The starting design was a 116-residue nanobody that sat against a helix and a neighbouring strand of the RRM domain of NAM8, from Saccharomyces cerevisiae, using its framework as well as its CDR loops.

The target sequence: NQLYMGDLDPTWDKNTVRQIWASLGEANINVRMMWNNTLNNGSRSSMGPKNNQGYCFVDFPSSTHAANALLKNGMLIPNFPNKKLKLNWATS

The starting nanobody: EVQLVESGGGLVQPGRSLTLSCAASGFISSFSLIGWYRQAPGKQRELVAAIIGGENIYADSVKGRFTISRDNAKNSIYLQMNSLRPEDTALYYCAAYSSSEARFYWGQGTQVTVSS

This is the structural model for those sequences.
């Protein structure tokens, strides 16, 4: 099952997001970063450092894992003291 | 706005059964998750059982012992708890998650204590 994760630091990549979830006890996830390709003048992200669009999607091993992860919405992110988790179901 | 009211908790001996009920004061069919979470003292709140997208899901620790059900006519959900263990001791919360508001609605909780 899949959650939306918002309010990302623009410089985070999927390894950063995986590390965040591992620190929260969820090591077996897949991350789909949403990259800011249109700001690169139509060029694909082969140019320079990428910035994400402020959100990603996280696939959990089961609906149970996703349902427990939703409880963390609004929690401070470890090692990022000015960031809170912004979570929702990926499908409304 | 929805209000959730739990009932059915109590003190029981190991191996016994309880049924928890949750009455809702709003349409629960519009929520992306309805179900039960629990929290033992000193522990984090955890999923017990839920109905998500019409599918019943269960935490591994309760599979085969607990059964979630709903009665749309009574706007209620139930948790049948069989073969209770001391580890099931917790405050049990009825929960509904609104995707449109990106938030949970919670009841006040009903205590279940399994002790000899």
């Amino acid at each position: 099952n899949q959650l939306y994760m918002g309010d990302l630091d623009p410089t985070w990549d999927k390894n950063t997001v995986r590390q965040i979830w591992a620190s929260l006890g969820e090591a077996n996830i897949n991350v789909r970063m949403m990259w800011n390709n249109t700001l690169n003048n139509g060029s694909r992200s082969s140019m320079g450092p990428k910035n994400n669009q402020g959100y990603c999607f996280v696939d959990f091993p089961s609906s149970t894992h996703a349902a427990n992860a939703l409880l963390k919405n609004g929690m401070l992110i470890p090692n990022f003291p000015n960031k809170k988790l912004k979570l929702n179901w990926a499908t409304s | 706005e929805v209000q959730l009211v739990e009932s059915g908790g109590g003190l029981v001996q190991p191996g016994r059964s309880l049924t928890l009920s949750c009455a809702a004061s709003g349409f629960i069919s519009s929520f992306s998750l309805i179900g039960w979470y629990r929290q033992a003292p000193g522990k984090q709140r955890e999923l017990v059982a839920a109905i998500i997208g019409g599918e019943n899901i269960y935490a591994d620790s309760v599979k085969g012992r607990f059964t979630i059900s709903r009665d749309n006519a009574k706007n209620s959900i139930y948790l049948q708890m069989n073969s209770l263990r001391p580890e099931d001791t917790a405050l049990y919360y009825c929960a509904a998650y609104s995707s449109s508001e990106a938030r949970f609605y919670w009841g006040q909780g009903t205590q279940v204590t399994v002790s000899s």

Numbering runs sequentially along each chain and follows no antibody scheme. The binder's framework covered the target helix, with L47 against target T64 and A67, and Y37, R45 and W106 around target L71. From CDR3, F104 lay on target L70 and L71, while Y97 reached from target L70 across to N88 and W89 on the strand. Binder S32 and I52 also met target W89, and the backbone of binder S99 and A102 hydrogen-bonded to target N88 and N73, respectively. Every structure and every effect on binding described here was computed, and none was measured.

Round 1 tried G54S+E55D, and in the modelled complex the variant bound about as favorably as the starting design. Neither of these CDR2 positions made a lasting contact with the target before or after, so the added hydroxyl and the shorter acid apparently had nothing to act on. The starting design remained the reference, the best design so far and the one each new variant was built on and compared with.

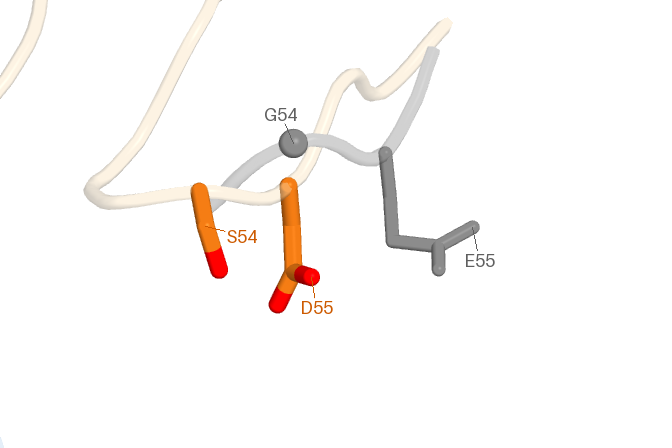
The binder's G54S+E55D site, with old side chains in gray and new ones in orange; target residues, blue in these close-ups, are too distant to appear here. Dashes in these pictures mark polar contacts in a single prediction; the text follows the consensus of the predictions, so the two can differ.

In round 2, swapping in E55D alone left the nanobody an equally good binder by prediction. Aspartate kept the charge of glutamate and, like it, found no steady partner on the target. The reference did not change.

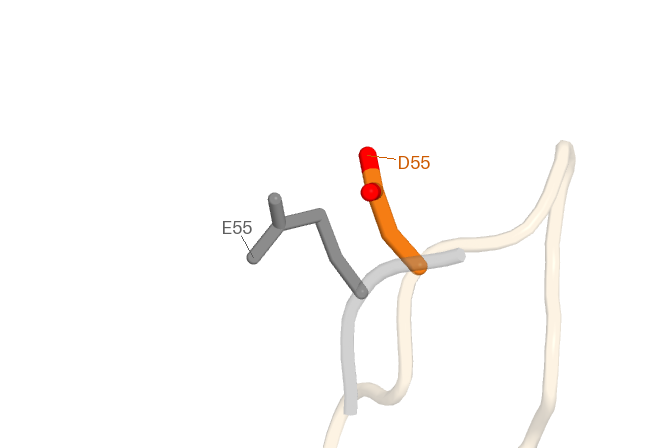
The binder's E55D site, with no target residue near enough to be drawn.

Round 3 modified the binder through I52L, and its predicted affinity rose. Both isomers rested against target W89, and the hydrogen bond from binder S32 to that tryptophan disappeared, so the contacts alone do not explain the gain. Leucine branches one carbon farther from the backbone and may simply have fitted the indole better. I52L was carried forward in the new reference.

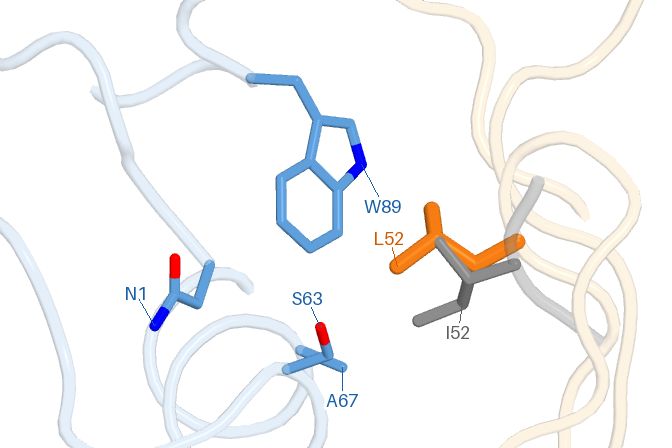
Binder replacement I52L with target N1, S63, A67 and W89.

Round 4 brought L33M+Y97F, which I'd call a winner for predicted binding. In CDR1, L33 had only grazed target A67 and W89, whereas the longer, more flexible methionine settled against W89. At binder position 97, losing the hydroxyl removed a hydrogen bond to target N88, but the ring stayed against L70, N88 and W89, and binder S99 picked up a further hydrogen bond to N88. Closer packing around the tryptophan and the change of partner for the asparagine could each have helped, and the credit cannot be divided. Both replacements joined the reference.

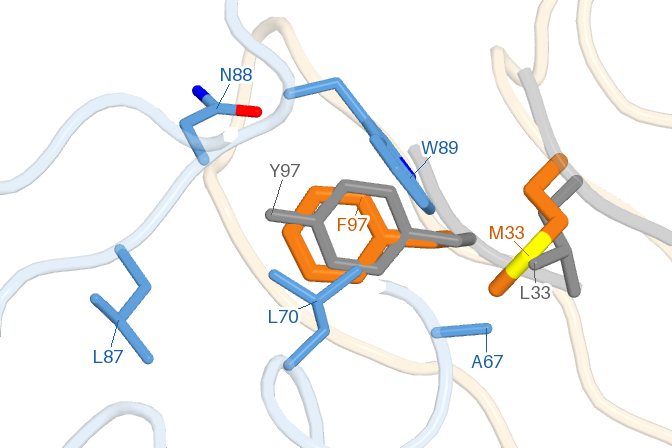
Binder replacements L33M+Y97F with target A67, L70, L87, N88 and W89.

The round 5 variant, L52S+Y58R, bound less favorably than the reference in the modelled complex. Binder position 58 kept its hydrogen bond to target T64, as one might expect of a bond made through the backbone. Serine at 52, however, hardly reached target W89, where leucine had packed. That lost nonpolar contact seems the likelier cause, although the two replacements were not separated. Neither was kept.

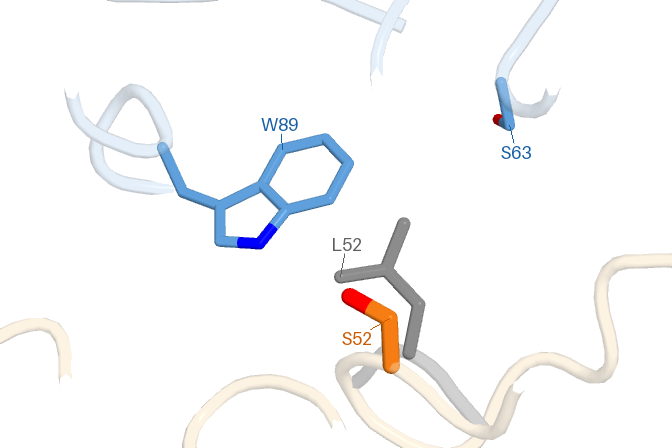
Binder replacement L52S with target S63 and W89.

Swapping in L52D in round 6 left the nanobody a weaker predicted binder. Like serine, aspartate made only glancing contact with target W89, and this time there was no second replacement to share the effect. A short, charged side chain is costly to strip of water and offers little nonpolar surface to an indole, which probably explains the drop. The reference retained L52.

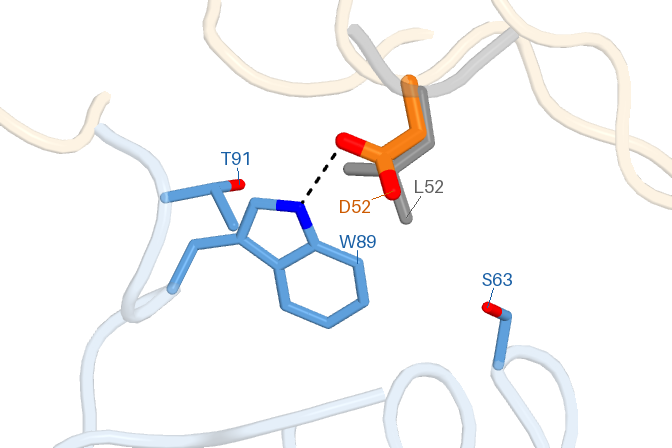
Binder replacement L52D with target S63, W89 and T91.

Round 7 altered the binder through S32G+F97L, and its computed affinity fell sharply. Glycine gave up the faint contact that binder S32 had with target W89. Leucine at 97 merely brushed target L70, N88 and W89, all of which the phenyl ring had pressed against. Binder A102 came to rest on target N88, while binder S99 lost its side-chain hydrogen bond to that residue. I suspect the missing ring mattered most, but a glycine could also have loosened CDR1. The pair was dropped.

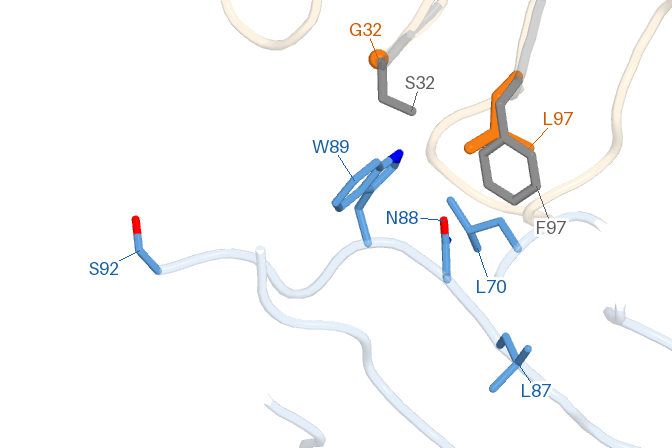
Binder replacements S32G+F97L with target L70, L87, N88, W89 and S92.

Round 8 tested F97Q, and I'd call it a heavy loser for predicted binding. Phenylalanine had spanned target L70, N88 and W89, but the glutamine variant could not be placed reliably on the target, so there were no new contacts to interpret. A flexible polar amide is plausibly a poor substitute for a flat hydrophobic ring between a leucine and a tryptophan. The reference kept F97.

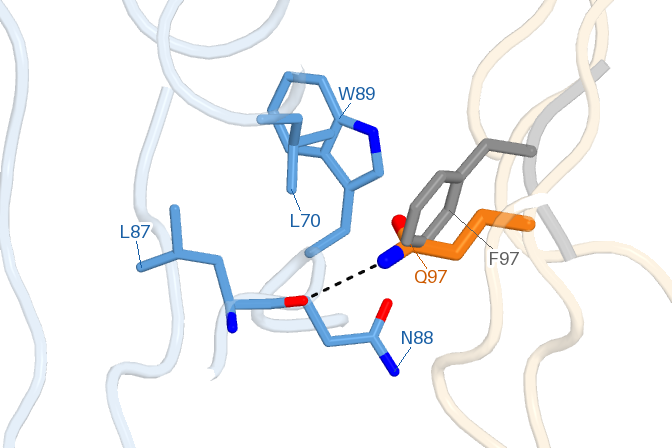
Binder replacement F97Q with target L70, L87, N88 and W89.

In round 9, the S32R variant was modelled as binding more favorably than the reference. Serine had only skimmed target W89, while arginine was long enough to lie against it. Both the aliphatic stem and the flat, positive guanidinium of arginine suit an indole ring, so the gain may have come from covering more of the tryptophan; no salt bridge appeared. S32R entered the reference alongside L33M, I52L and Y97F.

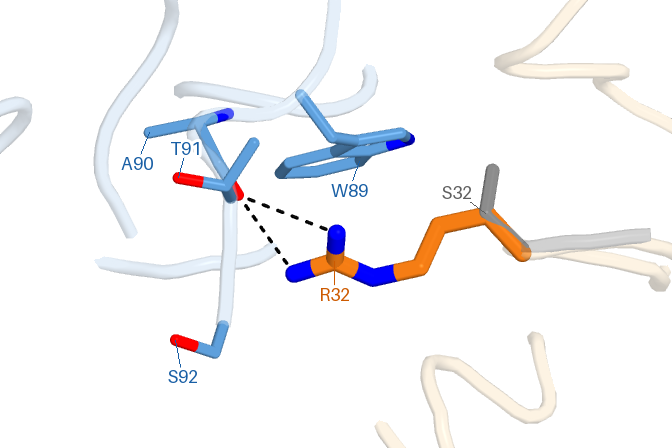
Binder replacement S32R with target W89, A90, T91 and S92.

Putting in F104D in round 10 made the nanobody a far weaker binder by prediction. The phenyl ring had covered target L70 and L71, and aspartate held no steady contact with the target. The effect also spread: binder F97 came away from target N88 and W89, and binder S99 lost its side-chain bond to N88. A new contact between binder M33 and target A67 did not make up for this. F104 thus seemed to support the rest of CDR3 as well as cover the two leucines, and it stayed.

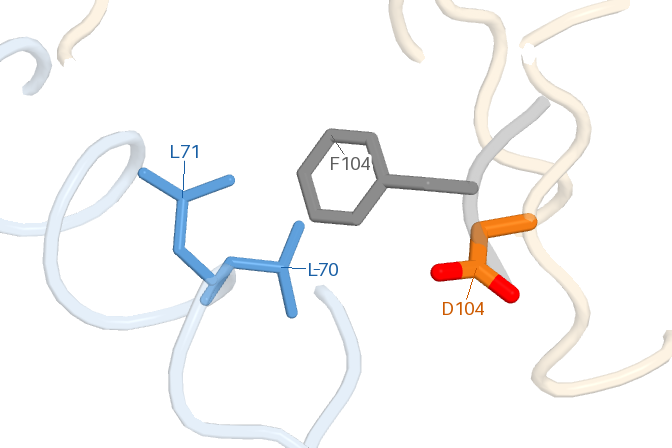
Binder replacement F104D with target L70 and L71.

Round 11 changed the same position through F104G, and predicted affinity fell steeply. Glycine likewise lost hold of target L70 and L71, with the same losses at binder F97 and S99 and the same new contact for binder M33. Since having no side chain reproduced the pattern seen with an acid, the common cause was probably the absence of a large hydrophobic group, more than the charge. The reference was unchanged.

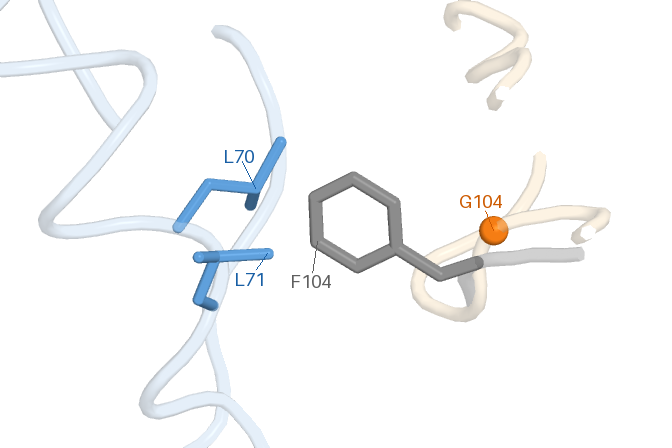
Binder replacement F104G with target L70 and L71.

Round 12 introduced S99V, which I'd call neutral for predicted binding. Valine preserved the backbone hydrogen bond to target N88, gave up the one made by the serine hydroxyl, and gained nonpolar contact with target W89. The loss and the gain may have cancelled, or both may have been small. The reference kept its serine.

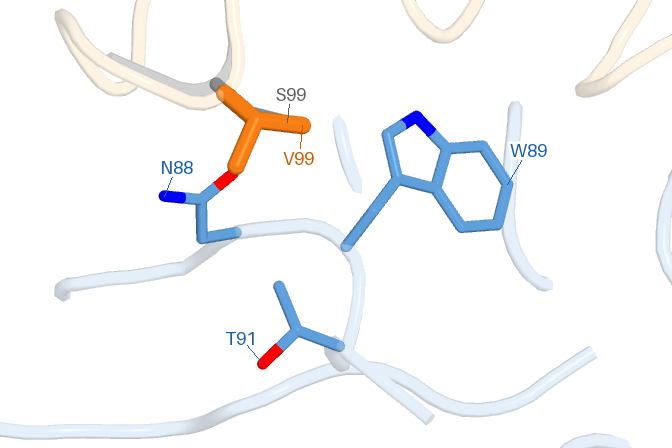
Binder replacement S99V with target N88, W89 and T91.

The F97M variant of round 13 bound far less favorably than the reference in the computed complex. Methionine still lay against target L70 and W89 but no longer against N88. As in round 7, binder A102 took up contact with target N88 and the side-chain bond from binder S99 was lost. Hydrophobicity alone was apparently insufficient at position 97, where a rigid, flat ring may be needed to meet helix and strand together. The replacement was not kept.

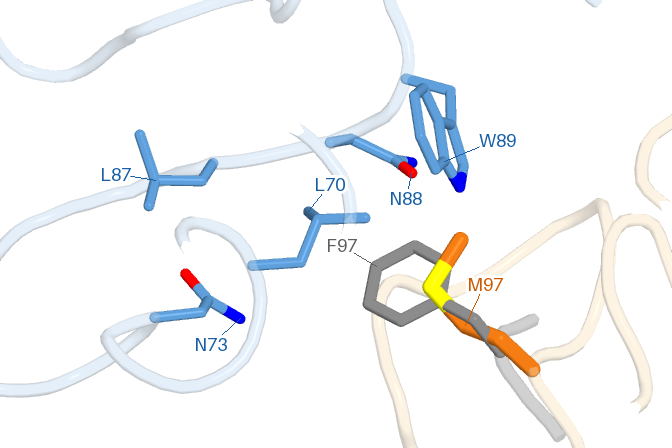
Binder replacement F97M with target L70, N73, L87, N88 and W89.

In round 14, swapping in F104I left a weaker predicted binder, though the drop was smaller than with aspartate or glycine. Isoleucine held on to target L71 but lost L70, and binder M33 again gained contact with target A67. This time the contacts of binder F97 and S99 survived. A smaller hydrophobic side chain seemed able to do part of the phenylalanine's job, and F104 remained in the reference.

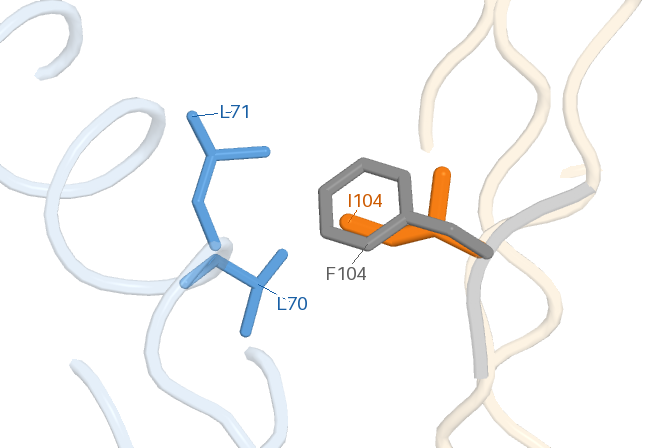
Binder replacement F104I with target L70 and L71.

Round 15 modified the binder through S99A, and its computed affinity held steady. Alanine retained the backbone hydrogen bond to target N88 and lost the side-chain one, with nothing gained in exchange. Taken with the valine result, this suggested that the hydroxyl contributed little, and that losing its bond was unlikely to explain the large drops seen with replacements at binder positions 97 and 104. The reference stayed as it was.

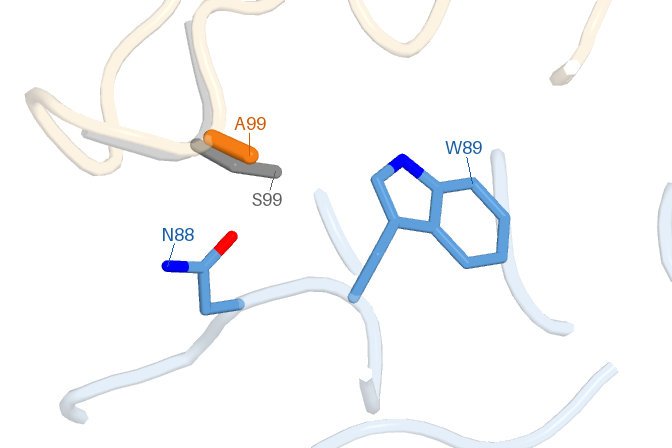
Binder replacement S99A with target N88 and W89.

Round 16 combined L52I+F97L, and I'd call the pair a loser by a wide margin for predicted binding. Isoleucine at 52 still met target W89, but leucine at 97 kept only target L70 and let go of N88 and W89. Binder S99 lost its backbone and side-chain bonds to target N88, which binder A102 now contacted. Undoing round 3 probably cost something, yet the lost contacts along the strand and the other results at position 97 pointed mainly to the missing ring. Neither replacement was carried forward.

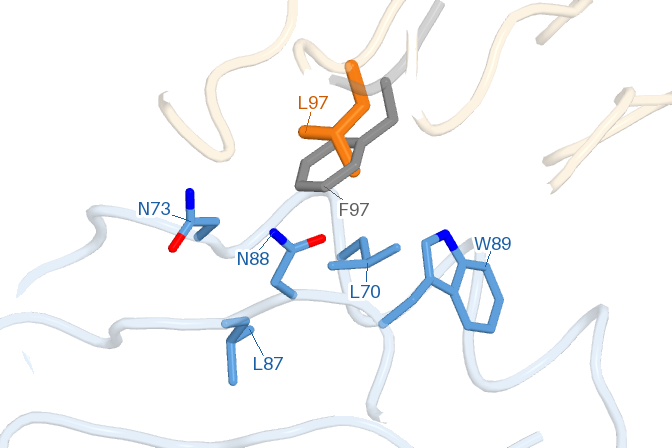
Binder replacement F97L with target L70, N73, L87, N88 and W89.

The best design overall was the reference established in round 9, which carried S32R+L33M+I52L+Y97F. It was predicted to bind far better than the starting nanobody, and its interface was modelled with confidence.

Its sequence: EVQLVESGGGLVQPGRSLTLSCAASGFISSFRMIGWYRQAPGKQRELVAAILGGENIYADSVKGRFTISRDNAKNSIYLQMNSLRPEDTALYYCAAFSSSEARFYWGQGTQVTVSS

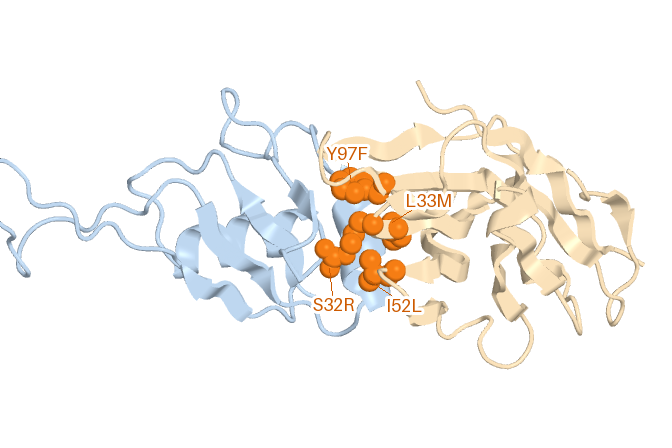
The whole final complex, with the target in pale blue, the binder in pale orange and the side chains of S32R+L33M+I52L+Y97F as orange spheres.

Against this target, the predictions favored a binder that surrounded W89 on the strand and covered L70 and L71 on the helix. Two CDR3 positions carried much of that load, and both did best with phenylalanine. Binder F97 bridged target L70, N88 and W89, and every variant without an aromatic ring there fared far worse. Binder F104 covered both target leucines, with isoleucine only a partial substitute. Around target W89, the favored binder side chains were those with enough reach and nonpolar surface to lie against the indole: arginine at 32, leucine at 52 and methionine at 33, the last introduced only together with Y97F.

Binder Y37, L47, I57, Y58 and W106 completed the contact with the helix, though their individual contributions were not tested. Binder position 99 accepted serine, alanine or valine, each keeping the backbone bond to target N88, and the modest replacements at 54 and 55 made no appreciable difference. The predictions argued against short polar or acidic residues at binder position 52, aliphatic or amide side chains at 97, and anything at 104 too small or too polar to cover both target leucines.